# A nanobody against a Halococcus output domain

The starting design is a nanobody that rests its CDR2 loop on a patch of target tyrosines, with CDR3 and part of the framework against a neighbouring acidic loop. The target is a halobacterial output domain-containing protein from Halococcus.

Target sequence: MSTTESLTNRERVENALAALLETDENGNSYRYFRASDLNDIDPEVSGAIAGSHLPTIEEESPLSNGLVVDRYTDTDCGPTLWTVRREQ

Starting nanobody: QVQLQESGGGLVQAGGSLRLSCKASGIIVSIVVTTWYRQAPGKERELVALIDSRGGIFTVDSVKGRFTISRDNVQNTVYLEMNNLKPEDTAVYYCNAYDKSIDEHYWGQGTQVTVSS

A model of the two together, with the target as the first chain:
């Protein structure tokens, strides 16, 4: 641990994903996003940082807090499109 | 026998507005994922916005706040409202419908949008 108050990059990505779900005012229980969208929530989470963690988060989903990340596989145009939801 | 027909394109000055329509027959738009793509000459086709069967929406950053996707289930039509248009929005816009249950994509023929400076 590099500081007593710092979060790891993985923790920052997970927190940004949870916050992204809370910003959806349409009443949906899930959100589409690209890795770079997390930078709008946490400026310390660049698209590169998010992109390096999202595949592992997908593989480990559901996370202990219920987050589920999936790849939206039917788009072949541009950066990966992801979904995040909370299990149940 | 599925058909998607785009309309509403045209020539518009920068700052102007257009509404694109994707009228479907042979499928029900409320049970598929509908995506607007665009392709400018010499560029790769890119996703612009999508709406899924549950009403979930995604819009790419370059058009967020300016473009709005919506669906009219009675008219079986998906719209793309484009405001504050810029020359870089010039492209052929395509409607795609994806029926997840049979893993099938359907494409319209495209509609040209040209934004003059």
């Amino acid at each position: 641990m590099s500081t007593t108050e710092s979060l790891t990059n993985r923790e920052r990505v997970e927190n940004a994903l949870a916050a992204l779900l809370e910003t959806d005012e349409n009443g949906n229980s899930y959100r589409y996003f690209r890795a770079s969208d997390l930078n709008d929530i946490d400026p310390e989470v660049s698209g590169a940082i998010a992109g390096s963690h999202l595949p592992t988060i997908e593989e480990e989903s559901p996370l202990s807090n219920g987050l589920v990340v999936d790849r939206y596989t039917d788009t072949d145009c541009g950066p990966t499109l992801w979904t995040v939801r909370r299990e149940q | 026998q599925v058909q998607l027909q785009e309309s509403g394109g045209g020539l518009v000055q920068a700052g102007g507005s257009l509404r694109l329509s994707c009228k479907a027959s042979g499928i029900i738009v409320s049970i598929v994922v509908t995506t607007w793509y665009r392709q400018a000459p010499g560029k790769e086709r890119e996703l612009v916005a999508l709406i899924d069967s549950r009403g979930g929406i995604f819009t790419v950053d370059s058009v967020k706040g300016r473009f709005t996707i919506s669906r009219d289930n009675v008219q079986n039509t998906v719209y793309l409202e484009m405001n504050n248009l810029k020359p870089e929005d010039t492209a052929v816009y395509y409607c795609n419908a994806y029926d997840k249950s049979i893993d099938e994509h359907y494409w319209g023929q495209g509609t040209q949008v040209t934004v003059s400076s």

Numbering runs sequentially along each chain, with no antibody scheme. Every structure and binding effect here is computed, and none is measured.

In CDR2, the binder's Asp52 hydrogen-bonds to target Tyr30 and Tyr32, while its Phe58 lies against target Tyr32, Phe33, Arg34 and Leu81. In CDR3, Tyr98 and His105 touch target Asp74. Framework Tyr37 and Arg45 meet target Cys77.

Replacements are always in the binder. Each mutant is built on and compared with the template, meaning the best design so far.

## CDR2 and the tyrosine patch

Before ordering Leu50 to Trp with Arg54 to Ile, should we expect them to hurt binding? Yes, predicted binding suffers badly. In the template, Leu50 rests on target Tyr32 and Arg54 on target Tyr30, but the mutant has no reliable pose. The bulky indole may crowd the interface, or branched isoleucine may suit the loop poorly.

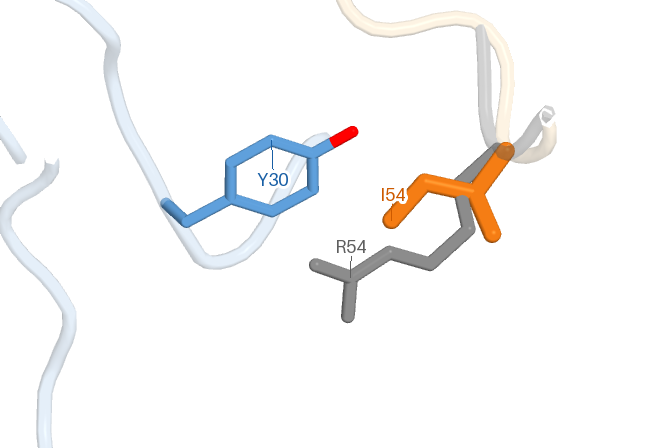
Arg54 to Ile near target Tyr30, overlaid on the template's pose, with the old side chain gray, the new one orange and target residues blue. Here and below, any dashes link polar atoms that lie close in one sampled model; only those that persist from model to model count as bonds in the text.

Is combining Ile28 to Ala, Ile57 to Thr and Phe58 to Ala likely to be harmful? Yes, likely very harmful, and no convincing complex emerges. Ile28 makes no lasting contact and Ile57 only grazes target Tyr32. That leaves Phe58 as the natural suspect, since a methyl group cannot cover the surface its ring does.

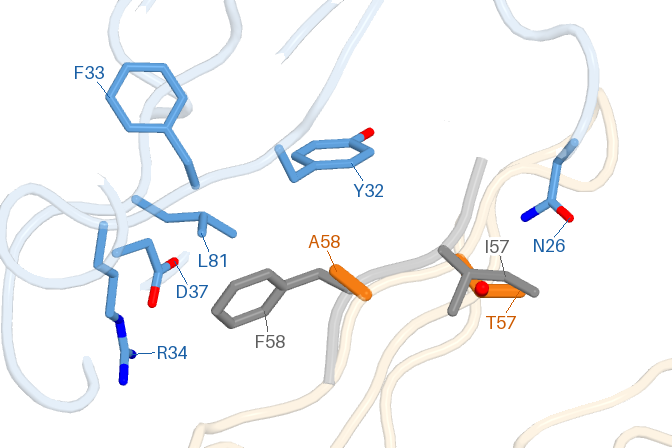
Phe58 to Ala and Ile57 to Thr, overlaid on the template's pose near target Tyr32, Phe33, Arg34 and Leu81.

Does a mutant with Val33 to Pro, Gly56 to Arg and Tyr98 to Phe lose or gain affinity? It loses a great deal of predicted affinity, and the pose shifts. Arg56 leans on target Tyr30 in place of glycine's backbone hydrogen bond, and Asp52 also loses its bond to that tyrosine. Pro33 and Leu50 settle against target Tyr72, but Phe98 and His105 leave target Asp74. A long side chain at 56 may push the loop out of register.

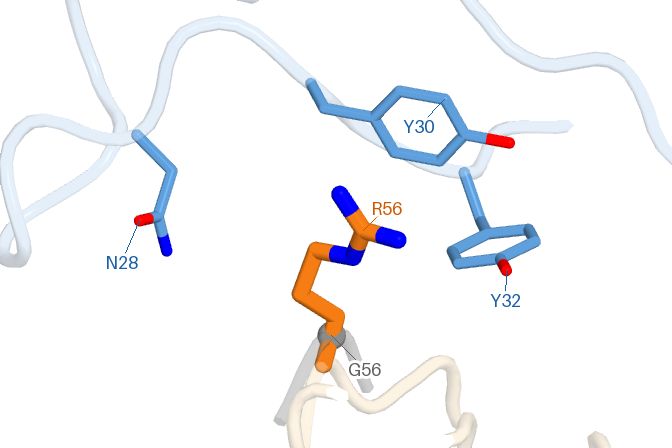
Gly56 to Arg beside target Asn28, Tyr30 and Tyr32.

What is the net effect of Gly55 to Ser with Phe58 to Arg? A large predicted loss, with no dependable pose. Gly55 only brushes target Asn28, though its flexibility may help the loop turn. Arginine at 58 would trade an aromatic ring for a positive charge beside target Arg34, plausibly a poor match.

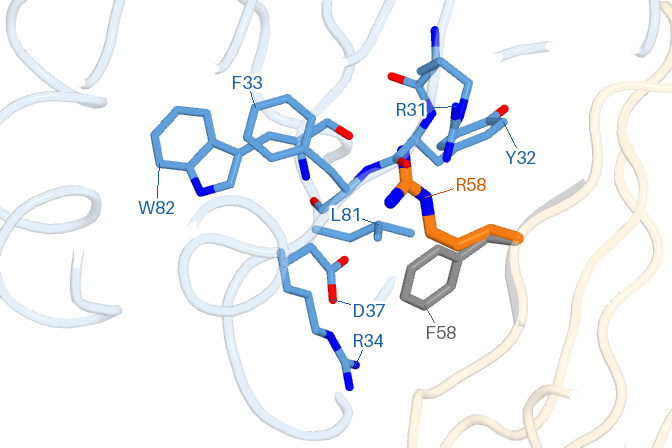
Phe58 to Arg, overlaid on the template's pose near target Tyr32, Phe33, Arg34 and Leu81.

Do Arg54 to Gln and Gly56 to Ala make a better, worse or equivalent binder? A better one, by prediction. Position 54 exchanges packing on target Tyr30 for a backbone hydrogen bond to target Asn28. Ala56 gives up glycine's bond to target Tyr30 but nestles against both that ring and target Tyr32. A methyl may be just enough to fill this space, although the two replacements share the credit. This mutant becomes the template.

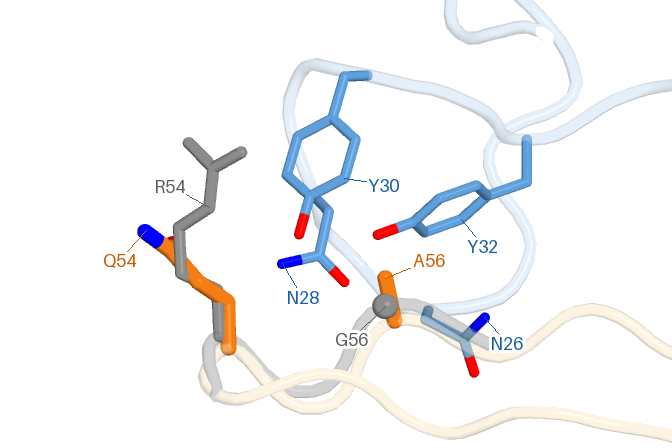
Gly56 to Ala and Arg54 to Gln beside target Asn26, Asn28, Tyr30 and Tyr32.

## Between the tyrosines and the acidic loop

Should we worry about Val33 to Glu, Leu50 to Phe and Asp103 to Asn? Yes, binding is predicted to worsen. Phe50 reaches beyond target Tyr32 to Tyr72 and Leu81, and binder Lys64 gains a salt bridge to target Asp37. Glu33 hydrogen-bonds to target Tyr72, which valine only grazes, but brings a negative charge near target Asp74. That repulsion may outweigh the gains. Position 103 makes no steady contact either way.

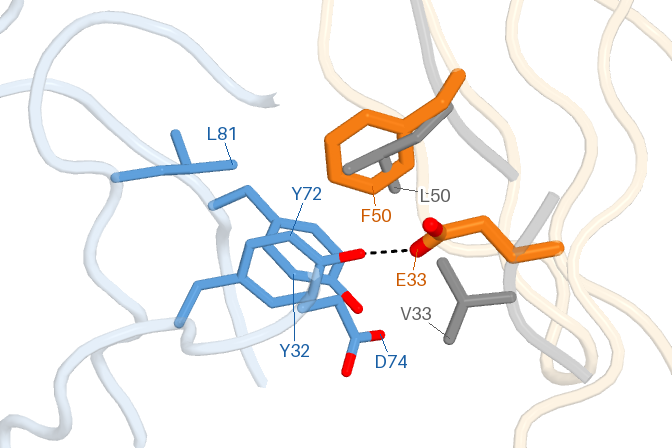
Leu50 to Phe and Val33 to Glu beside target Tyr32, Tyr72, Asp74 and Leu81.

Would an order for Asp52 to Asn, Ala56 to Gly and Ile57 to Asn cost us binding? Yes, the predicted cost is heavy, and the pose becomes uncertain. Gly56 removes the methyl packing, but the starting design docks with glycine there, and Ile57 scarcely meets the target. Suspicion falls on Asn52, whose amide may accept hydrogen bonds from the target's tyrosines less well than a carboxylate.

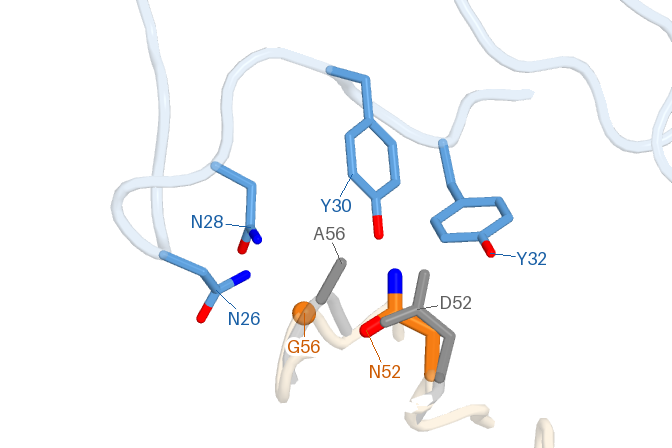
Asp52 to Asn and Ala56 to Gly, overlaid on the template's pose near target Asn28, Tyr30 and Tyr32.

Are Leu50 to Met, Ile57 to Lys and Tyr98 to Ile likely to do harm? No, together they are likely beneficial. Flexible, nonpolar Met50 keeps leucine's contact with target Tyr32 and adds Tyr72 and Leu81. Ile98 packs against target Asp74, whereas this template's Tyr98 only skims target Tyr72. Lys57 stays peripheral.

Elsewhere, the binder's Lys100 and Lys64 form salt bridges to target Asp74 and Asp37 respectively, and its Leu47 meets target Thr75. Broader packing and paired charges plausibly explain the gain. All three replacements pass into the new template.

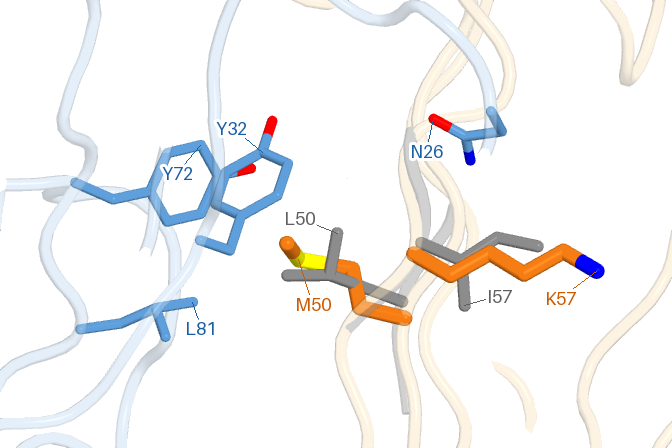
Leu50 to Met and Ile57 to Lys beside target Asn26, Tyr32, Tyr72 and Leu81.

Could you say whether Phe58 to Tyr with Lys100 to Phe loses or gains affinity? It loses substantially in the prediction. Tyr58 keeps the ring's contacts and adds a hydrogen bond to target Asp37. Phe100 lies against target Tyr72 and Asp74 but cannot form lysine's salt bridge. The missing charge is a likely cause, though a penalty from the new hydroxyl remains possible.

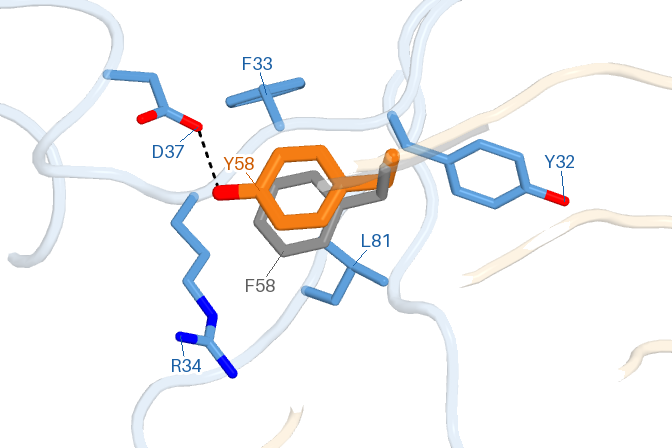
Phe58 to Tyr beside target Tyr32, Phe33, Arg34, Asp37 and Leu81.

## Along CDR2, from 50 to 58

What do Asp52 to Ala and Phe58 to Ser do to binding overall? They bring a large computed loss and no trustworthy pose. Alanine cannot make the side-chain hydrogen bonds to target Tyr30 and Tyr32, and serine is too small to stretch from target Tyr32 to Leu81. Either loss might be enough.

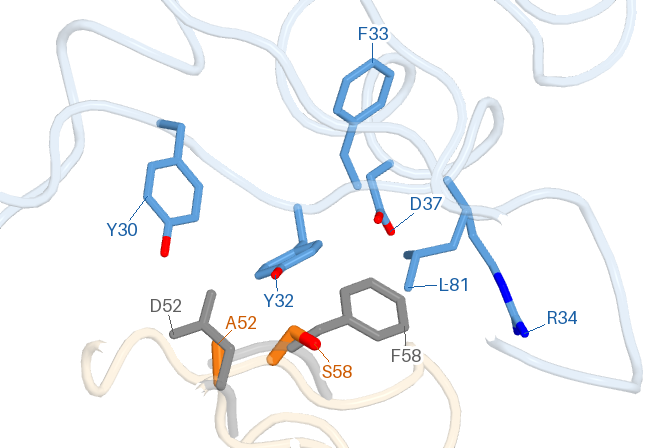
Phe58 to Ser and Asp52 to Ala, overlaid on the template's pose near target Tyr30, Tyr32, Arg34 and Leu81.

How would you rate Lys57 to Leu with Phe58 to Ile: better, worse or equivalent? Far worse by prediction, with no settled placement. Lys57 hardly touches target Tyr32, and the similar isoleucine sits at 57 in earlier templates. This points toward 58, where a nonpolar but branched side chain may be a poor substitute for a flat ring.

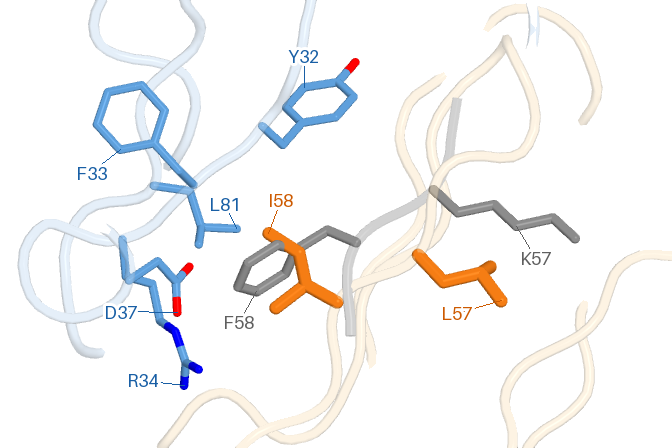
Phe58 to Ile and Lys57 to Leu beside target Tyr32, Phe33, Arg34 and Leu81.

Might Val33 to Ile, Asp52 to Glu and Ala56 to Arg wreck binding? Yes, it is predicted to worsen sharply, and the docking is unreliable. Val33 is only marginally in contact with target Tyr72. Glu52 keeps the charge but carries it one carbon farther, while Arg56 puts a long chain where a methyl meets target Tyr30 and Tyr32. Both may overfill the space.

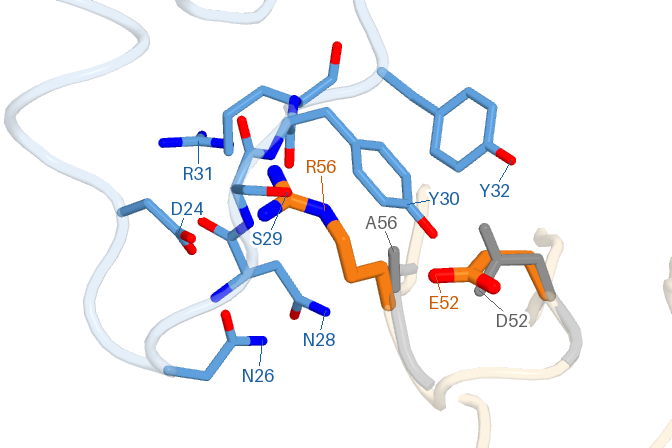
Ala56 to Arg and Asp52 to Glu, overlaid on the template's pose near target Asn28, Tyr30 and Tyr32.

If we order Met50 to Asp, Asp52 to Asn and Lys57 to Gln, should binding suffer? Yes, severely in the calculation, which finds no credible pose. Asp50 would put a short, charged group where methionine packs among target Tyr32, Tyr72 and Leu81, probably at a cost in lost water contacts. Asn52 again removes the carboxylate, so the blame cannot be assigned to position 50 alone.

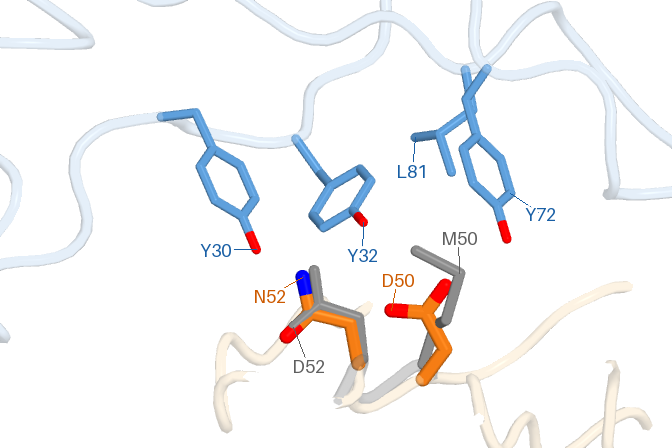
Met50 to Asp and Asp52 to Asn, overlaid on the template's pose near target Tyr30, Tyr32, Tyr72 and Leu81.

Is Met50 to Lys with Gly55 to Ala likely to be damaging? Yes, likely very damaging, and the pose is unresolved. Lysine is long and flexible like methionine, but its charged tip may fit poorly among the target's rings and Leu81. Alternatively, Ala55 may strain the turn beside target Asn28.

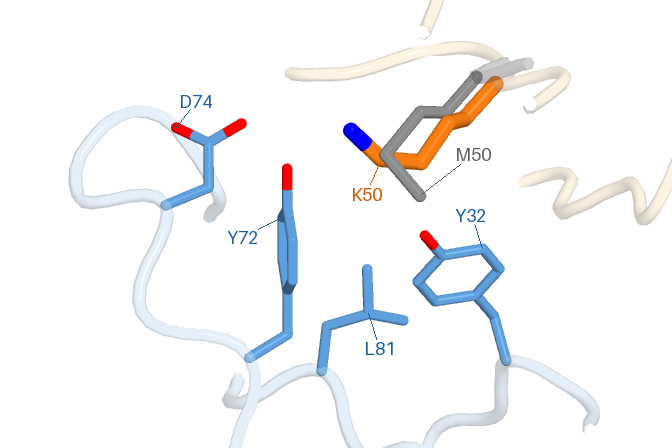
Met50 to Lys beside target Tyr32, Tyr72, Asp74 and Leu81.

## CDR3 and CDR2 on their neighbouring patches

Does affinity rise or fall with Lys100 to Tyr and His105 to Tyr? Predicted affinity falls steeply. Tyr100 hydrogen-bonds to target Tyr72 and Asp74 but gives up the salt bridge, while Tyr105 loses histidine's faint touch on target Asp74. As with Phe100, a neutral ring accompanies a large loss, suggesting that this aspartate prefers a positive partner.

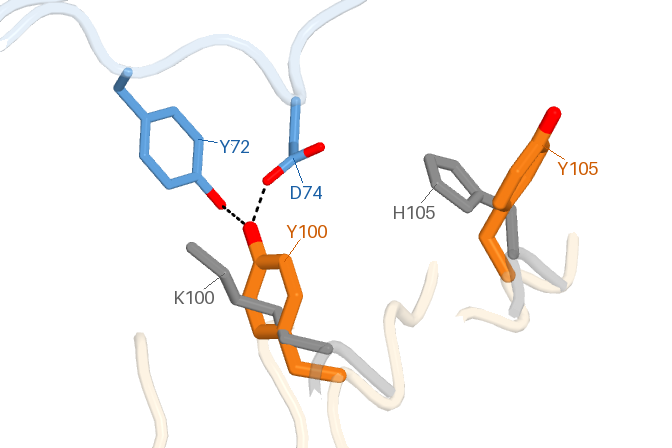
Lys100 to Tyr and His105 to Tyr beside target Tyr72 and Asp74.

What is the net result of Asp52 to Glu, Phe58 to Ser and Lys100 to Arg? A large loss in modelled binding, without a clear pose. Arginine could in principle still pair with target Asp74. However, the same mutant alters both the hydrogen bonding to target Tyr30 and Tyr32 and the aromatic packing at 58, so it says little about Arg100.

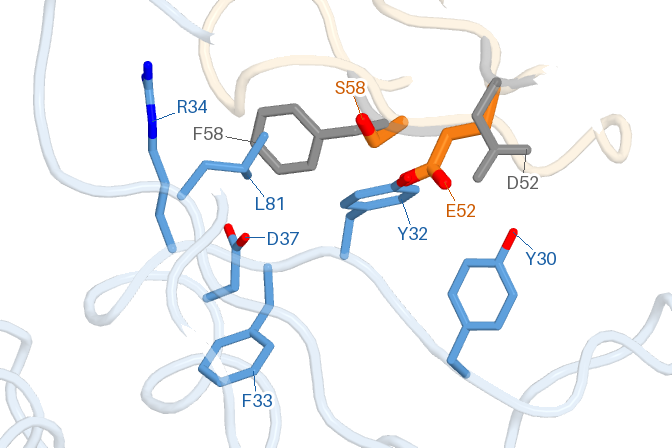
Phe58 to Ser and Asp52 to Glu, overlaid on the template's pose near target Tyr30, Tyr32, Phe33 and Arg34.

Is the mutant with Asp52 to Gln and Lys57 to Arg better, worse or equivalent? It is predicted to be much worse, with no firm docking. Arg57 is a conservative change at the edge of the interface. Gln52 is both longer than aspartate and neutral, so disrupted bonding to target Tyr30 and Tyr32 is the likelier cause.

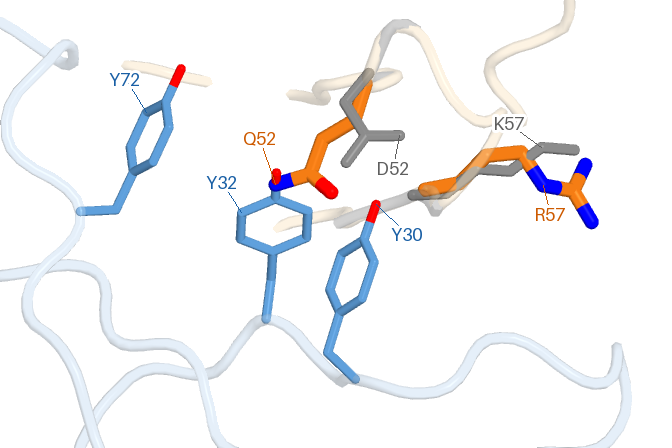
Asp52 to Gln and Lys57 to Arg, overlaid on the template's pose near target Tyr30, Tyr32 and Tyr72.

Is there reason to fear Ala56 to Arg, Ile98 to Ala and Lys100 to Arg? Yes, predicted binding drops sharply, and no pose is convincing. Arg56 may again crowd target Tyr30 and Tyr32. Ala98 offers less surface to target Asp74, and Arg100 changes the shape of that residue's salt-bridge partner, so the causes cannot be separated.

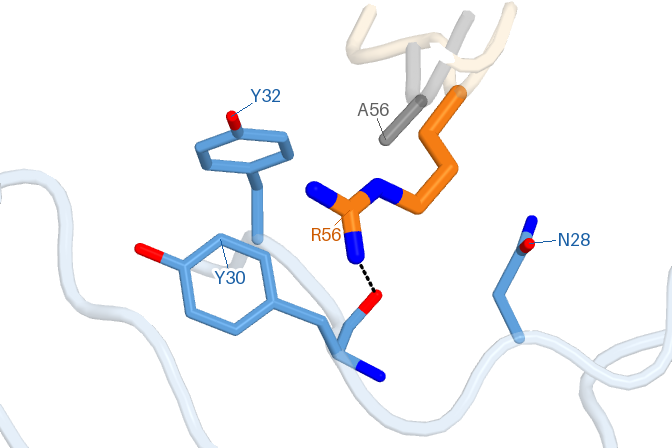
Ala56 to Arg beside target Asn28, Tyr30 and Tyr32.

Before Asp52 to Pro, Gln54 to Ala and Gly55 to Gln go on the order sheet, do they hurt binding? Yes, the predicted harm is large and the placement doubtful. Proline lacks the carboxylate that bonds to the target's tyrosines, and alanine shortens a side chain that rests on target Tyr30 in this template. Pro52 and Gln55 also restrict the backbone, which may reshape the loop.

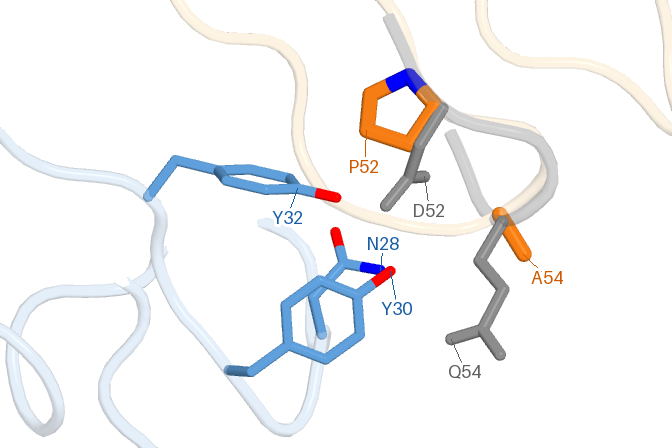
Gln54 to Ala and Asp52 to Pro, overlaid on the template's pose near target Asn28, Tyr30 and Tyr32.

## The whole interface

The best design overall carries Leu50 to Met, Arg54 to Gln, Gly56 to Ala, Ile57 to Lys and Tyr98 to Ile. It is predicted to bind better than the start, with moderate confidence in its interface.

Final nanobody: QVQLQESGGGLVQAGGSLRLSCKASGIIVSIVVTTWYRQAPGKERELVAMIDSQGAKFTVDSVKGRFTISRDNVQNTVYLEMNNLKPEDTAVYYCNAIDKSIDEHYWGQGTQVTVSS

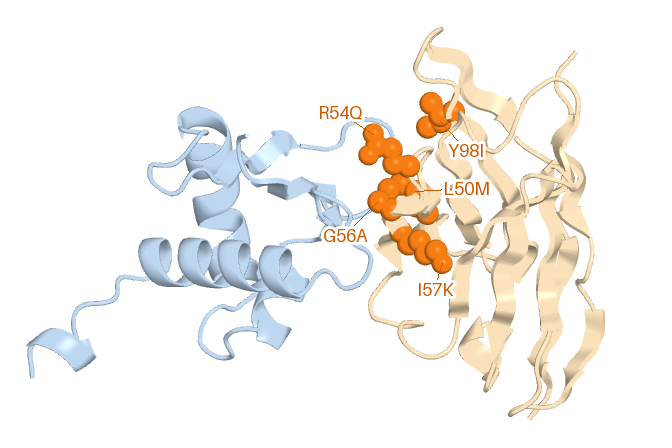
The final complex, with the target pale blue, the binder pale orange and side chains that differ from the start as orange spheres.

Every mutant combines replacements, so preferences at single positions are inferences. On the target's Tyr30 and Tyr32 patch, the predictions favor a short carboxylate at binder position 52 and a flat, nonpolar ring at 58: every mutant that replaces Asp52 or Phe58 fares far worse. Around these they favor flexible, nonpolar methionine at 50, glutamine at 54, glycine at 55 and a small side chain at 56.

On the acidic side they favor Lys100 and Ile98 against target Asp74, supported by framework salt bridges from Lys64 to target Asp37 and Arg45 to target Asp76. Some like charges remain, with binder Asp61 near target Asp37 and Asp40, and binder Asp103 near target Asp74.

The predictions argue against charge or a bulky ring at 50, arginine at 56, a neutral ring at 100 and added negative charge near target Asp74.